The starting design was a 94-residue minibinder that could not be placed with any confidence on its target, a Thoeris anti-defense 2-like domain-containing protein. All structures and binding outcomes here came from computational prediction, not from experimental measurement.

Target sequence: MNIGEAIQALKSGKRVTREGWNGRGMFLILAGGYKVKKADLRAGGPINAEFLESRGLEEMEILPHIDMWTVNAHGRQAYLPGWLASQTDMLSEDWMIVE

Starting binder sequence: GSSSSAFAAAFNYADVDFSDPANAEEMLRRFEKVANSESFDSVVESHFGDPEAIRAAYREYKELLKEDPEKFREEFEGSEKGQAMLFLLDFLFP

Predicted starting complex, target first:
Amino acid sequence: MNIGEAIQALKSGKRVTREGWNGRGMFLILAGGYKVKKADLRAGGPINAEFLESRGLEEMEILPHIDMWTVNAHGRQAYLPGWLASQTDMLSEDWMIVE
Amino acid sequence: GSSSSAFAAAFNYADVDFSDPANAEEMLRRFEKVANSESFDSVVESHFGDPEAIRAAYREYKELLKEDPEKFREEFEGSEKGQAMLFLLDFLFP
């Protein structure tokens, strides 16, 4: 599939990968589109209840975004919040759904 | 003096040594609060799927750590459920 078809699959809750990633166990998901209450944020984190309070906010919106299941530099499975598409990724036609 | 309190002081969980059972115990203790947060279900469902599967994994890891700390470390590190729990700890903490 092309990138447009891959995006539609992501919006349907499917996992997508590229054939060119060839058995590396890497795939994308669509996440976000929810809100987190101020009180539920990690204390001492970079975005926390005190920060939201200073902005007059009771909650933080997590915008829709694409995340990646991948392999880190040490060869271990890892989750990357916020995948950055390359031009090659966007123009590729080897996108496929992960069963 | 071991590094038993290193997890409690950490701002970046990637540097925590989970081969130390005290760090694993503190992580699991904190995760209980995360699992009870109001936002837990929405966050988990969006990123990882069924929130009850993550709660079940948490309970299984609690028992495994008591029974066999080495096996806990081997199963937790690099697992999908373990990575989900670490993401949630870094993001949610009531």
């Amino acid at each position: 599939m092309n990138i447009g078809e891959a995006i539609q699959a992501l919006k349907s809750g499917k996992r997508v990968t590229r054939e060119g990633w060839n058995g590396r166990g890497m795939f994308l998901i669509l996440a976000g589109g929810y809100k987190v209450k101020k009180a539920d944020l990690r204390a001492g984190g970079p975005i926390n209840a005190e920060f939201l309070e200073s902005r007059g906010l009771e909650e933080m919106e997590i915008l829709p975004h694409i995340d990646m299941w991948t392999v880190n530099a040490h060869g271990r499975q890892a989750y990357l919040p916020g995948w950055l598409a390359s031009q090659t990724d966007m123009l590729s036609e080897d996108w496929m759904i992960v069963e | 003096g071991s590094s038993s309190s290193a997890f409690a002081a950490a701002f970046n969980y990637a540097d925590v040594d989970f081969s130390d059972p005290a760090n694993a115990e503190e992580m699991l203790r904190r995760f209980e609060k995360v699992a009870n947060s109001e936002s837990f279900d929405s966050v988990v469902e969006s990123h990882f799927g069924d929130p009850e599967a993550i709660r079940a994994a948490y309970r299984e890891y609690k028992e495994l750590l008591k029974e066999d700390p080495e096996k806990f470390r081997e199963e937790f590190e690099g697992s999908e459920k373990g990575q989900a729990m670490l993401f949630l700890l870094d993001f949610l903490f009531p």

Each variant was made from the running best, initially the starting design, and its mutations were carried forward only where stated.

## Variant 1: S39G+S46A

S39G+S46A was predicted to be damaging. Both mutations removed hydroxyl groups from binder helix 3, but neither design had a reliable pose, so contacts could not explain the decline.

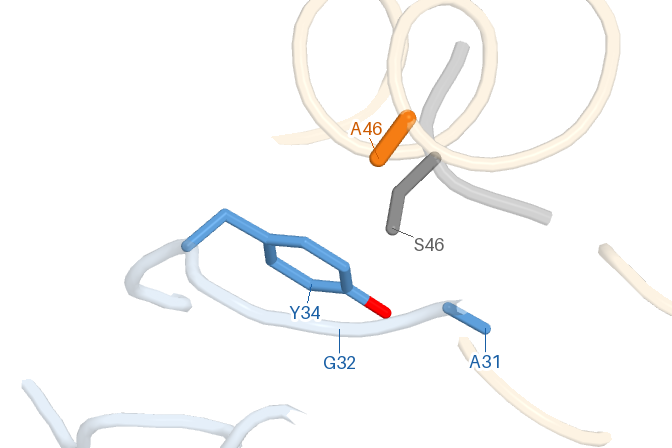
S46A is shown near target Ala31, Gly32 and Tyr34, with the old side chain gray, the new one orange and target residues blue. Dashes in these pictures mark polar contacts in a single prediction; the description keeps to bonds found in a majority of the models.

## Variant 2: E77Y+F91L

With E77Y+F91L, the modelled interface improved, and this became the running best. A defined pose emerged: binder Leu91, in helix 6, made a backbone-to-backbone hydrogen bond with target Arg42, while Tyr77, in helix 5, grazed target Gln77. The smaller leucine may have let the backbones approach, although neither mutation was tested alone.

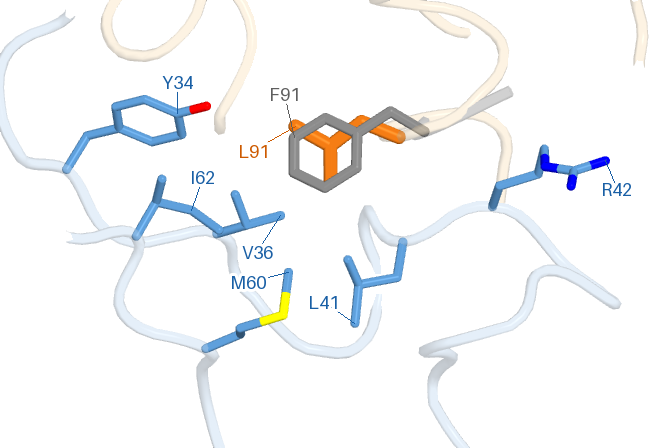
F91L is shown among target Tyr34, Val36, Leu41, Arg42 and Met60.

## Variant 3: Y13M+D90N

Y13M+D90N was predicted to be tolerated, leaving the running best unchanged. Binder loop residue Tyr13 had rested against target Arg42, which methionine only brushed. In helix 6, Asn90 still hydrogen-bonded to that arginine but lacked the salt bridge of Asp90, suggesting that a negative charge was dispensable there.

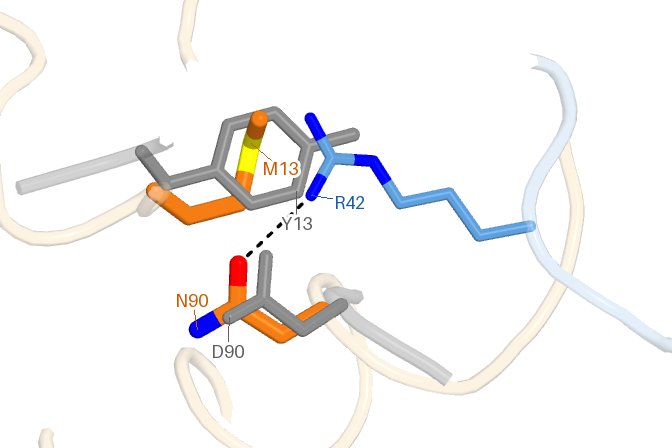
D90N and Y13M are shown beside target Arg42.

## Variant 4: E80K+F93G

E80K+F93G was computed to be favorable, and both mutations were kept. In binder helix 6, Glu80 had formed a salt bridge with target Arg15 and contacted Trp69. Lys80 gave up the bridge but lay against target Phe27, Trp69 and Gln77, hydrogen-bonding to the last. Lysine's long hydrocarbon stem and polar tip plausibly suited this mixed surface.

In the binder's terminal loop, Gly93 lost the backbone bonds of Phe93 to target Arg42 and Ala43. Elsewhere, binder Phe48 gained packing with target Trp69, and binder Gln83 with target Gln77. The two mutations' contributions could not be separated.

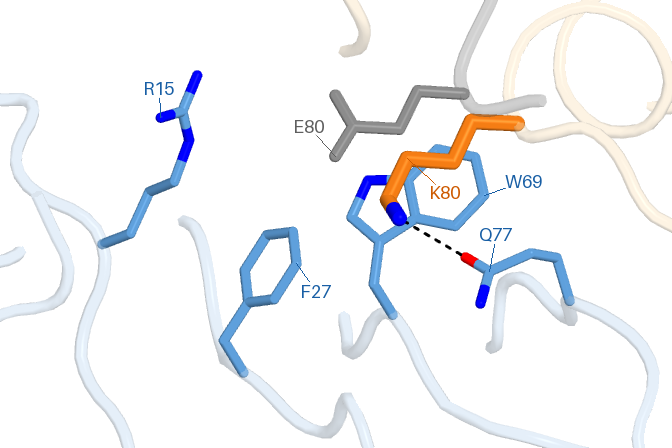
E80K is shown with target Arg15, Phe27, Trp69 and Gln77.

## Variant 5: F11A+G93A

The modelled interface deteriorated sharply with F11A+G93A. Both binder loop positions had touched the target only lightly, and both gained backbone hydrogen bonds, Ala11 to target Arg42 and Ala93 to target Ala43. Binder Lys80, however, lost its bond to target Gln77. These changes did not readily explain so large a decline.

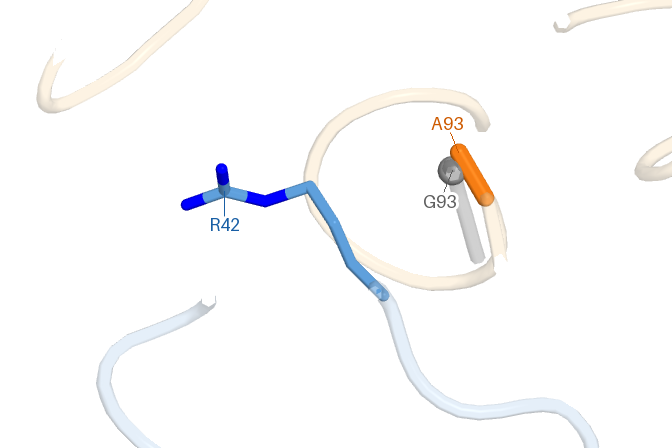
G93A is shown next to target Arg42.

## Variant 6: V43I+F48Y

V43I+F48Y was predicted to be severely damaging. In binder helix 3, Val43 had sat against target Tyr34, and Phe48 against target Trp69 and Tyr79; afterwards, no dependable pose remained. This aromatic surface may have had little room for an added carbon or hydroxyl, though either mutation could have been responsible.

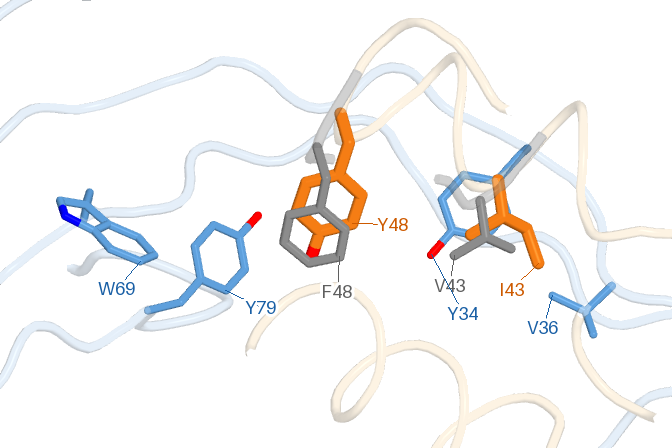
V43I and F48Y are shown with target Tyr34, Val36, Trp69 and Tyr79.

## Variant 7: L89K+L92F

L89K+L92F was computed to be highly unfavorable. In binder helix 6, Leu89 had skimmed target Arg42 and Leu92 had leaned on target Asp40, but the variant could not be placed reliably. A positive charge near the arginine or a bulky ring at position 92 might have disturbed the fit.

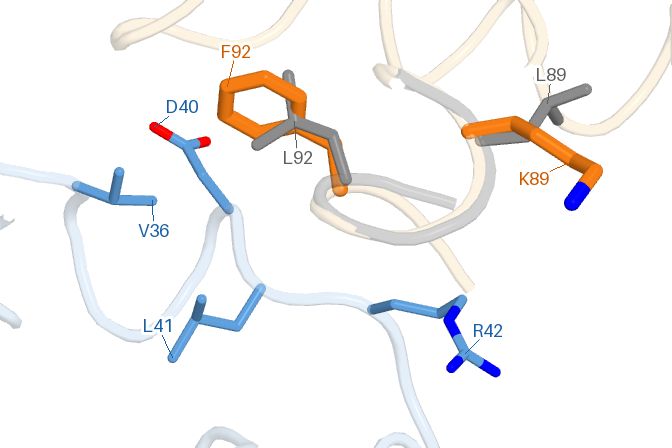
L92F and L89K are shown near target Val36, Asp40, Leu41 and Arg42.

## Variant 8: E38Y+L89E

Under E38Y+L89E, the modelled interface deteriorated. Tyr38, in a binder loop, preserved the packing with target Lys37 and the backbone bond to target Asp40, but could not replace glutamate's salt bridge to that lysine. Binder Glu89 stayed marginal to target Arg42, and binder Lys80 lost its bond to target Gln77. The missing polar interactions may have contributed.

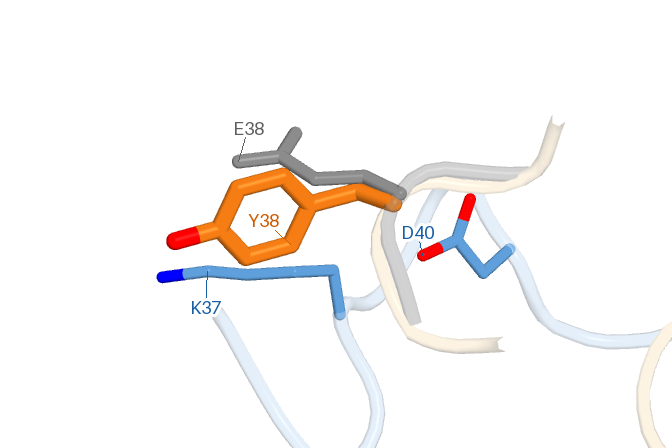
E38Y is shown beside target Lys37 and Asp40.

## Variant 9: F11L+L92V

F11L+L92V was computed to be unfavorable. Like the residues they replaced, binder Leu11 lightly touched target Arg42 and binder Val92 rested on target Asp40. Both side chains were smaller, but the contacts offered no clear explanation.

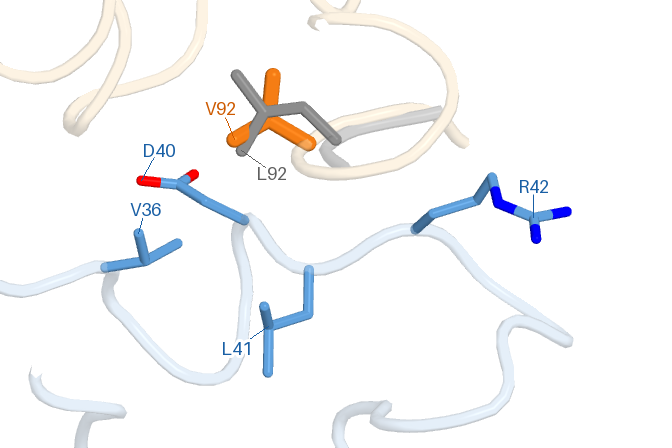
L92V is shown with target Val36, Asp40, Leu41 and Arg42.

## Variant 10: D90Y

D90Y alone was predicted to be strongly damaging. Binder Asp90 had held target Arg42 through a salt bridge and a backbone hydrogen bond, whereas tyrosine left the pose uncertain. Since asparagine had been tolerated in variant 3, the ring's bulk was a likelier cause than the lost charge.

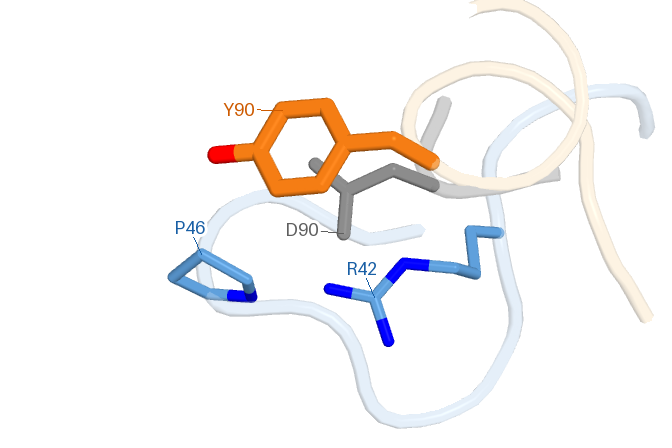
D90Y is shown near target Arg42 and Pro46.

## Variant 11: Y13L

Y13L left the modelled interface about as good as before and was not kept. Binder Tyr13 had no persistent target contact in the running best, while leucine settled against target Arg42. Binder Ala10 gained a backbone bond to that arginine, and binder Phe11 met target Pro46. Added contacts thus did not guarantee a better prediction.

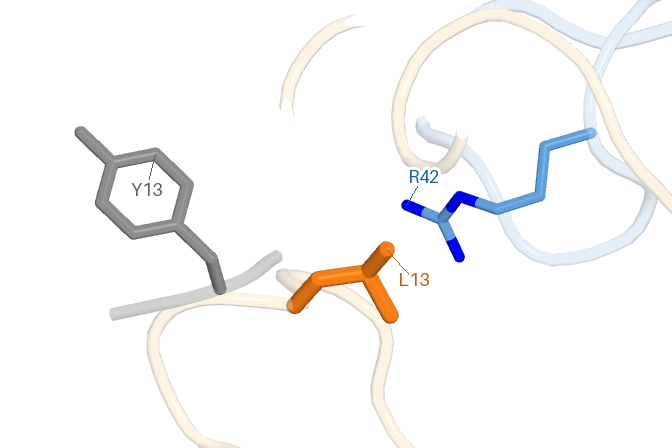
Y13L is shown beside target Arg42, with the old binder laid onto the new pose.

## Variant 12: F48A+L89I

With F48A+L89I, the modelled interface deteriorated greatly, and no trustworthy pose remained. Alanine removed the binder ring that had contacted target Trp69 and Tyr79, plausibly leaving a gap. Ile89 also put a beta-branched side chain, generally less suited to helices, where leucine had grazed target Arg42, so the cause remained ambiguous.

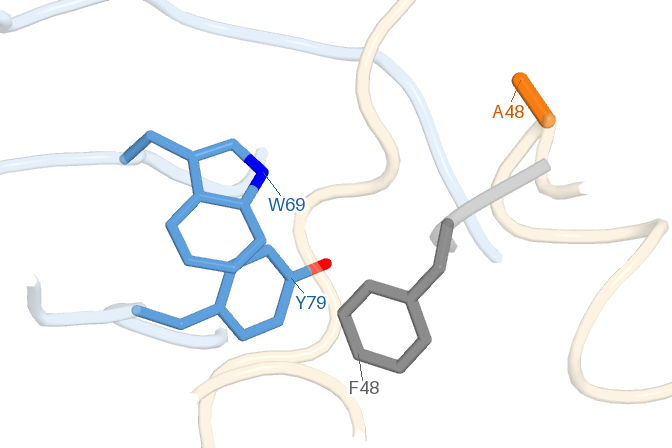
F48A is shown with target Trp69 and Tyr79, the variant superimposed on the earlier design's pose.

## Variant 13: S42A+S46G

S42A+S46G was predicted to be advantageous and became the running best. In binder helix 3, Ala42 retained serine's light contact with target Tyr34 and Lys35. Binder Ser46 had lain against target Tyr34 and bonded to the backbone of Gly32; glycine instead joined Gly32 backbone to backbone. Removing the side chain may have allowed a closer approach, although Ala42 could also have helped by stabilizing the helix.

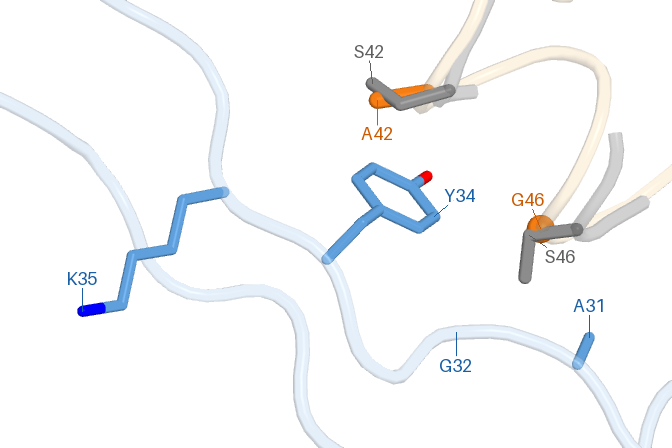
S46G and S42A are shown along target Ala31, Gly32, Tyr34 and Lys35.

## Variant 14: A10T+S37T

A10T+S37T was computed to be roughly neutral and was not carried forward. Binder position 10 still lacked a lasting target contact, and Thr37 rested on target Asp40 as serine had. Binder Gly93 gained a backbone bond to that aspartate. Both loop sites apparently had room for threonine.

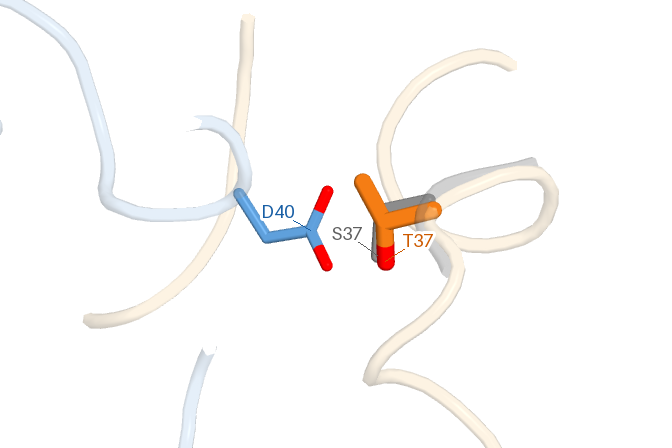
S37T is shown next to target Asp40.

## Variant 15: L89V+L91I

L89V+L91I was predicted to be very damaging. Both binder positions kept their contacts with target Arg42, yet binder Phe48 lost its packing with target Trp69, and binder Lys80 left target Gln77 and lay near the like-charged target Arg15. Beta-branched residues in helix 6 may have shifted how the binder sat.

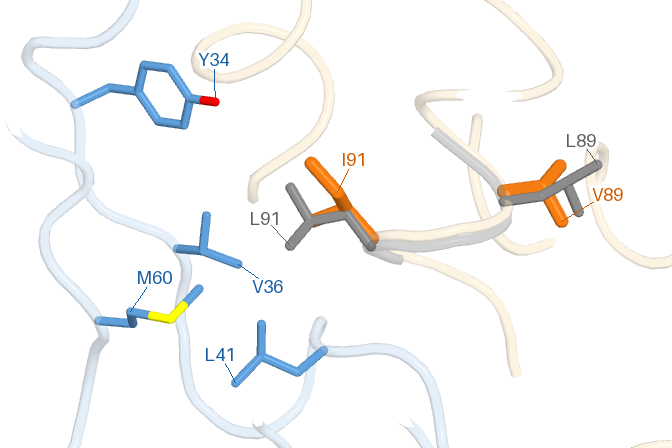
L91I and L89V are shown with target Tyr34, Val36, Leu41 and Met60.

## Variant 16: Q83A

The modelled interface improved with Q83A, which joined the running best. In binder helix 6, Gln83 had contacted target Trp69, while alanine nestled against Trp69, Gln77 and Ala78. Binder Lys33 and Tyr77 gained hydrogen bonds to the backbones of target Asp40 and Gln77, respectively, and binder His47 met target Tyr79, although binder Lys80 lost its packing with Gln77. The shorter side chain probably let the surfaces settle together.

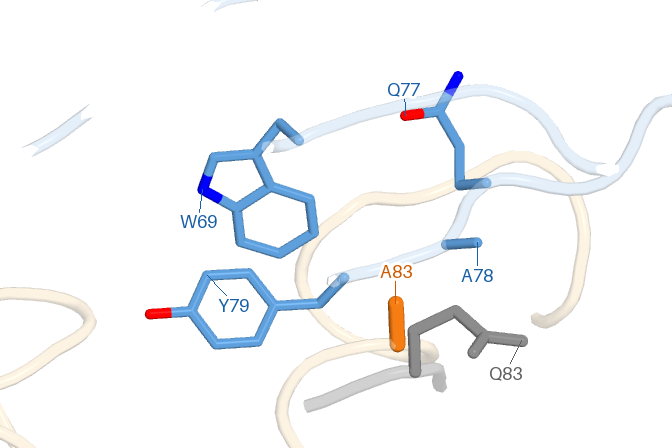
Q83A is shown among target Trp69, Gln77, Ala78 and Tyr79.

## Variant 17: F48Y+A84W

F48Y+A84W was computed to be strongly unfavorable. Binder residue 48 moved from target Trp69 and Tyr79 to Gly13 and Leu30, suggesting a displaced pose. In helix 6, Ala84 had grazed target Trp69, and the much larger tryptophan only skimmed Trp69 and Tyr79. Binder Lys80 again lost its bond to target Gln77. Both variants containing F48Y fared badly, but neither isolated it.

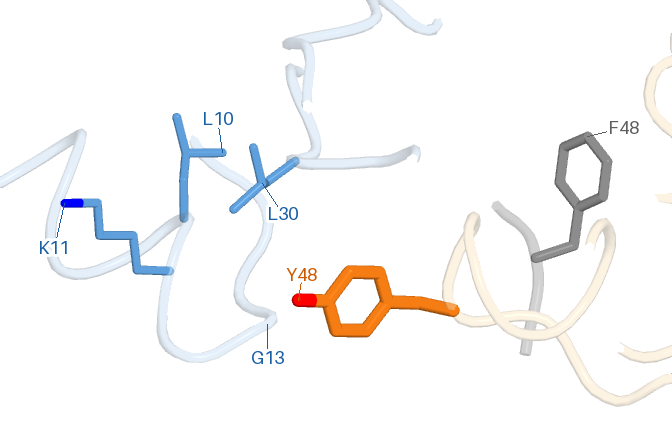
F48Y is shown near target Leu10, Lys11, Gly13 and Leu30, with the old binder laid onto the new pose.

## Variant 18: A42R+Y77W

A42R+Y77W was predicted to be damaging. Binder Arg42 bonded to the backbone of target Lys35, a residue alanine had only brushed, and binder Trp77 kept tyrosine's contacts with target Arg76 and Gln77. Binder Lys33 lost its bond to target Asp40, which may have offset the local gain.

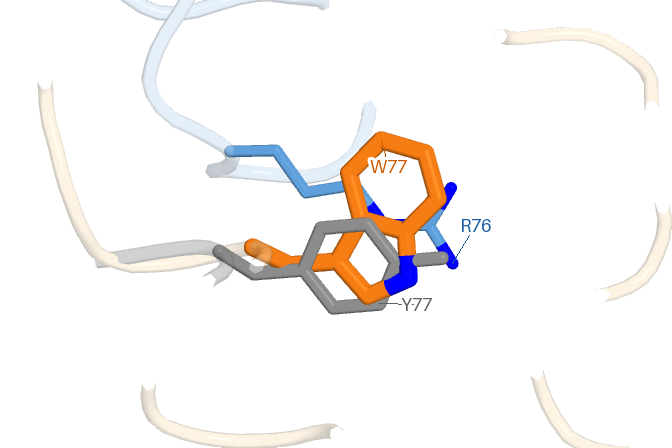
Y77W is shown beside target Arg76.

## Variant 19: A35M

With A35M, the modelled interface deteriorated. Neither residue at this site in binder helix 2 consistently touched the target. Binder Tyr77 nevertheless lost its contacts with target Arg76 and Gln77, while binder Lys80 and Ala84 gained packing. The effect was presumably indirect, perhaps through the arrangement of the binder's helices.

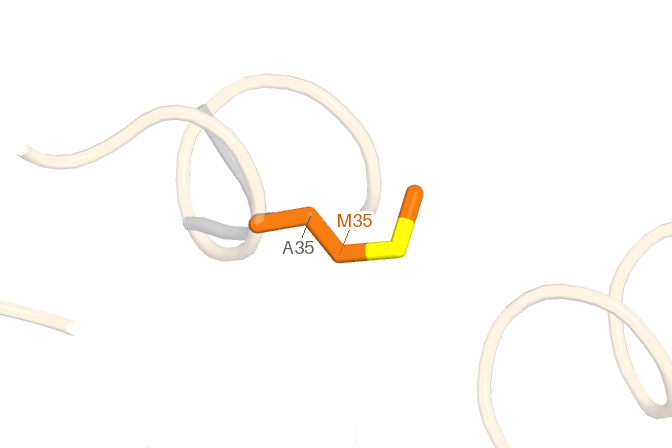
A35M is shown with no target residue close enough to be drawn.

## The overall best design

Variant 16 was the best overall, carrying S42A+S46G+E77Y+E80K+Q83A+F91L+F93G. It was predicted to be far better than the starting design, with a confidently modelled interface.

Final binder sequence: GSSSSAFAAAFNYADVDFSDPANAEEMLRRFEKVANSESFDAVVEGHFGDPEAIRAAYREYKELLKEDPEKFREEFYGSKKGAAMLFLLDLLGP

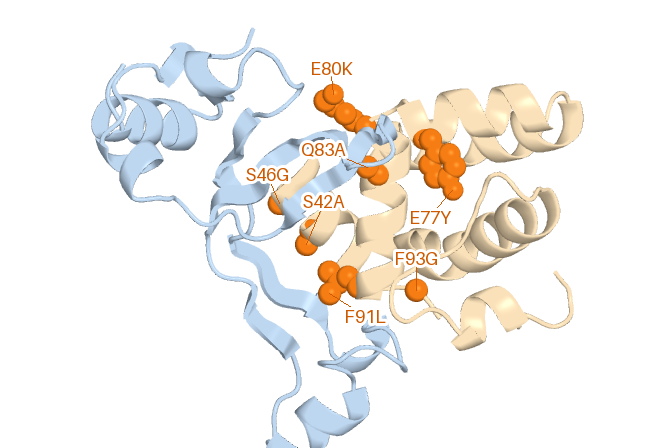
The whole final complex is shown with the target pale blue, the binder pale orange and side chains that differ from the start as orange spheres.

The predictions favored a binder that closely covered the target's aromatic surface. Binder Phe48 supplied a nonpolar ring against target Trp69 and Tyr79, and binder Phe87 another against target Tyr79 and Pro81. Binder Val43 met target Tyr34, while the polar ring of binder His47 hydrogen-bonded to target Tyr34, Asp67 and Tyr79. Small residues suited the close approaches, notably binder Ala83 and the pair Ala42 and Gly46. Around target Gln77, the aromatic Tyr77 and long, amine-tipped Lys80 of the binder combined packing with hydrogen bonds.

Along target Lys37 to Arg42, the favored binder offered an acidic Glu38, hydrogen bonds from Lys33, Ser39 and the Phe11 backbone, and leucines at 91 and 92. The predictions argued against tyrosine at binder position 90 and methionine at 35. Less certainly, because the mutations came in pairs, they also favored keeping binder Phe11, Phe48 and Leu89, and avoiding beta-branched replacements for the leucines of helix 6.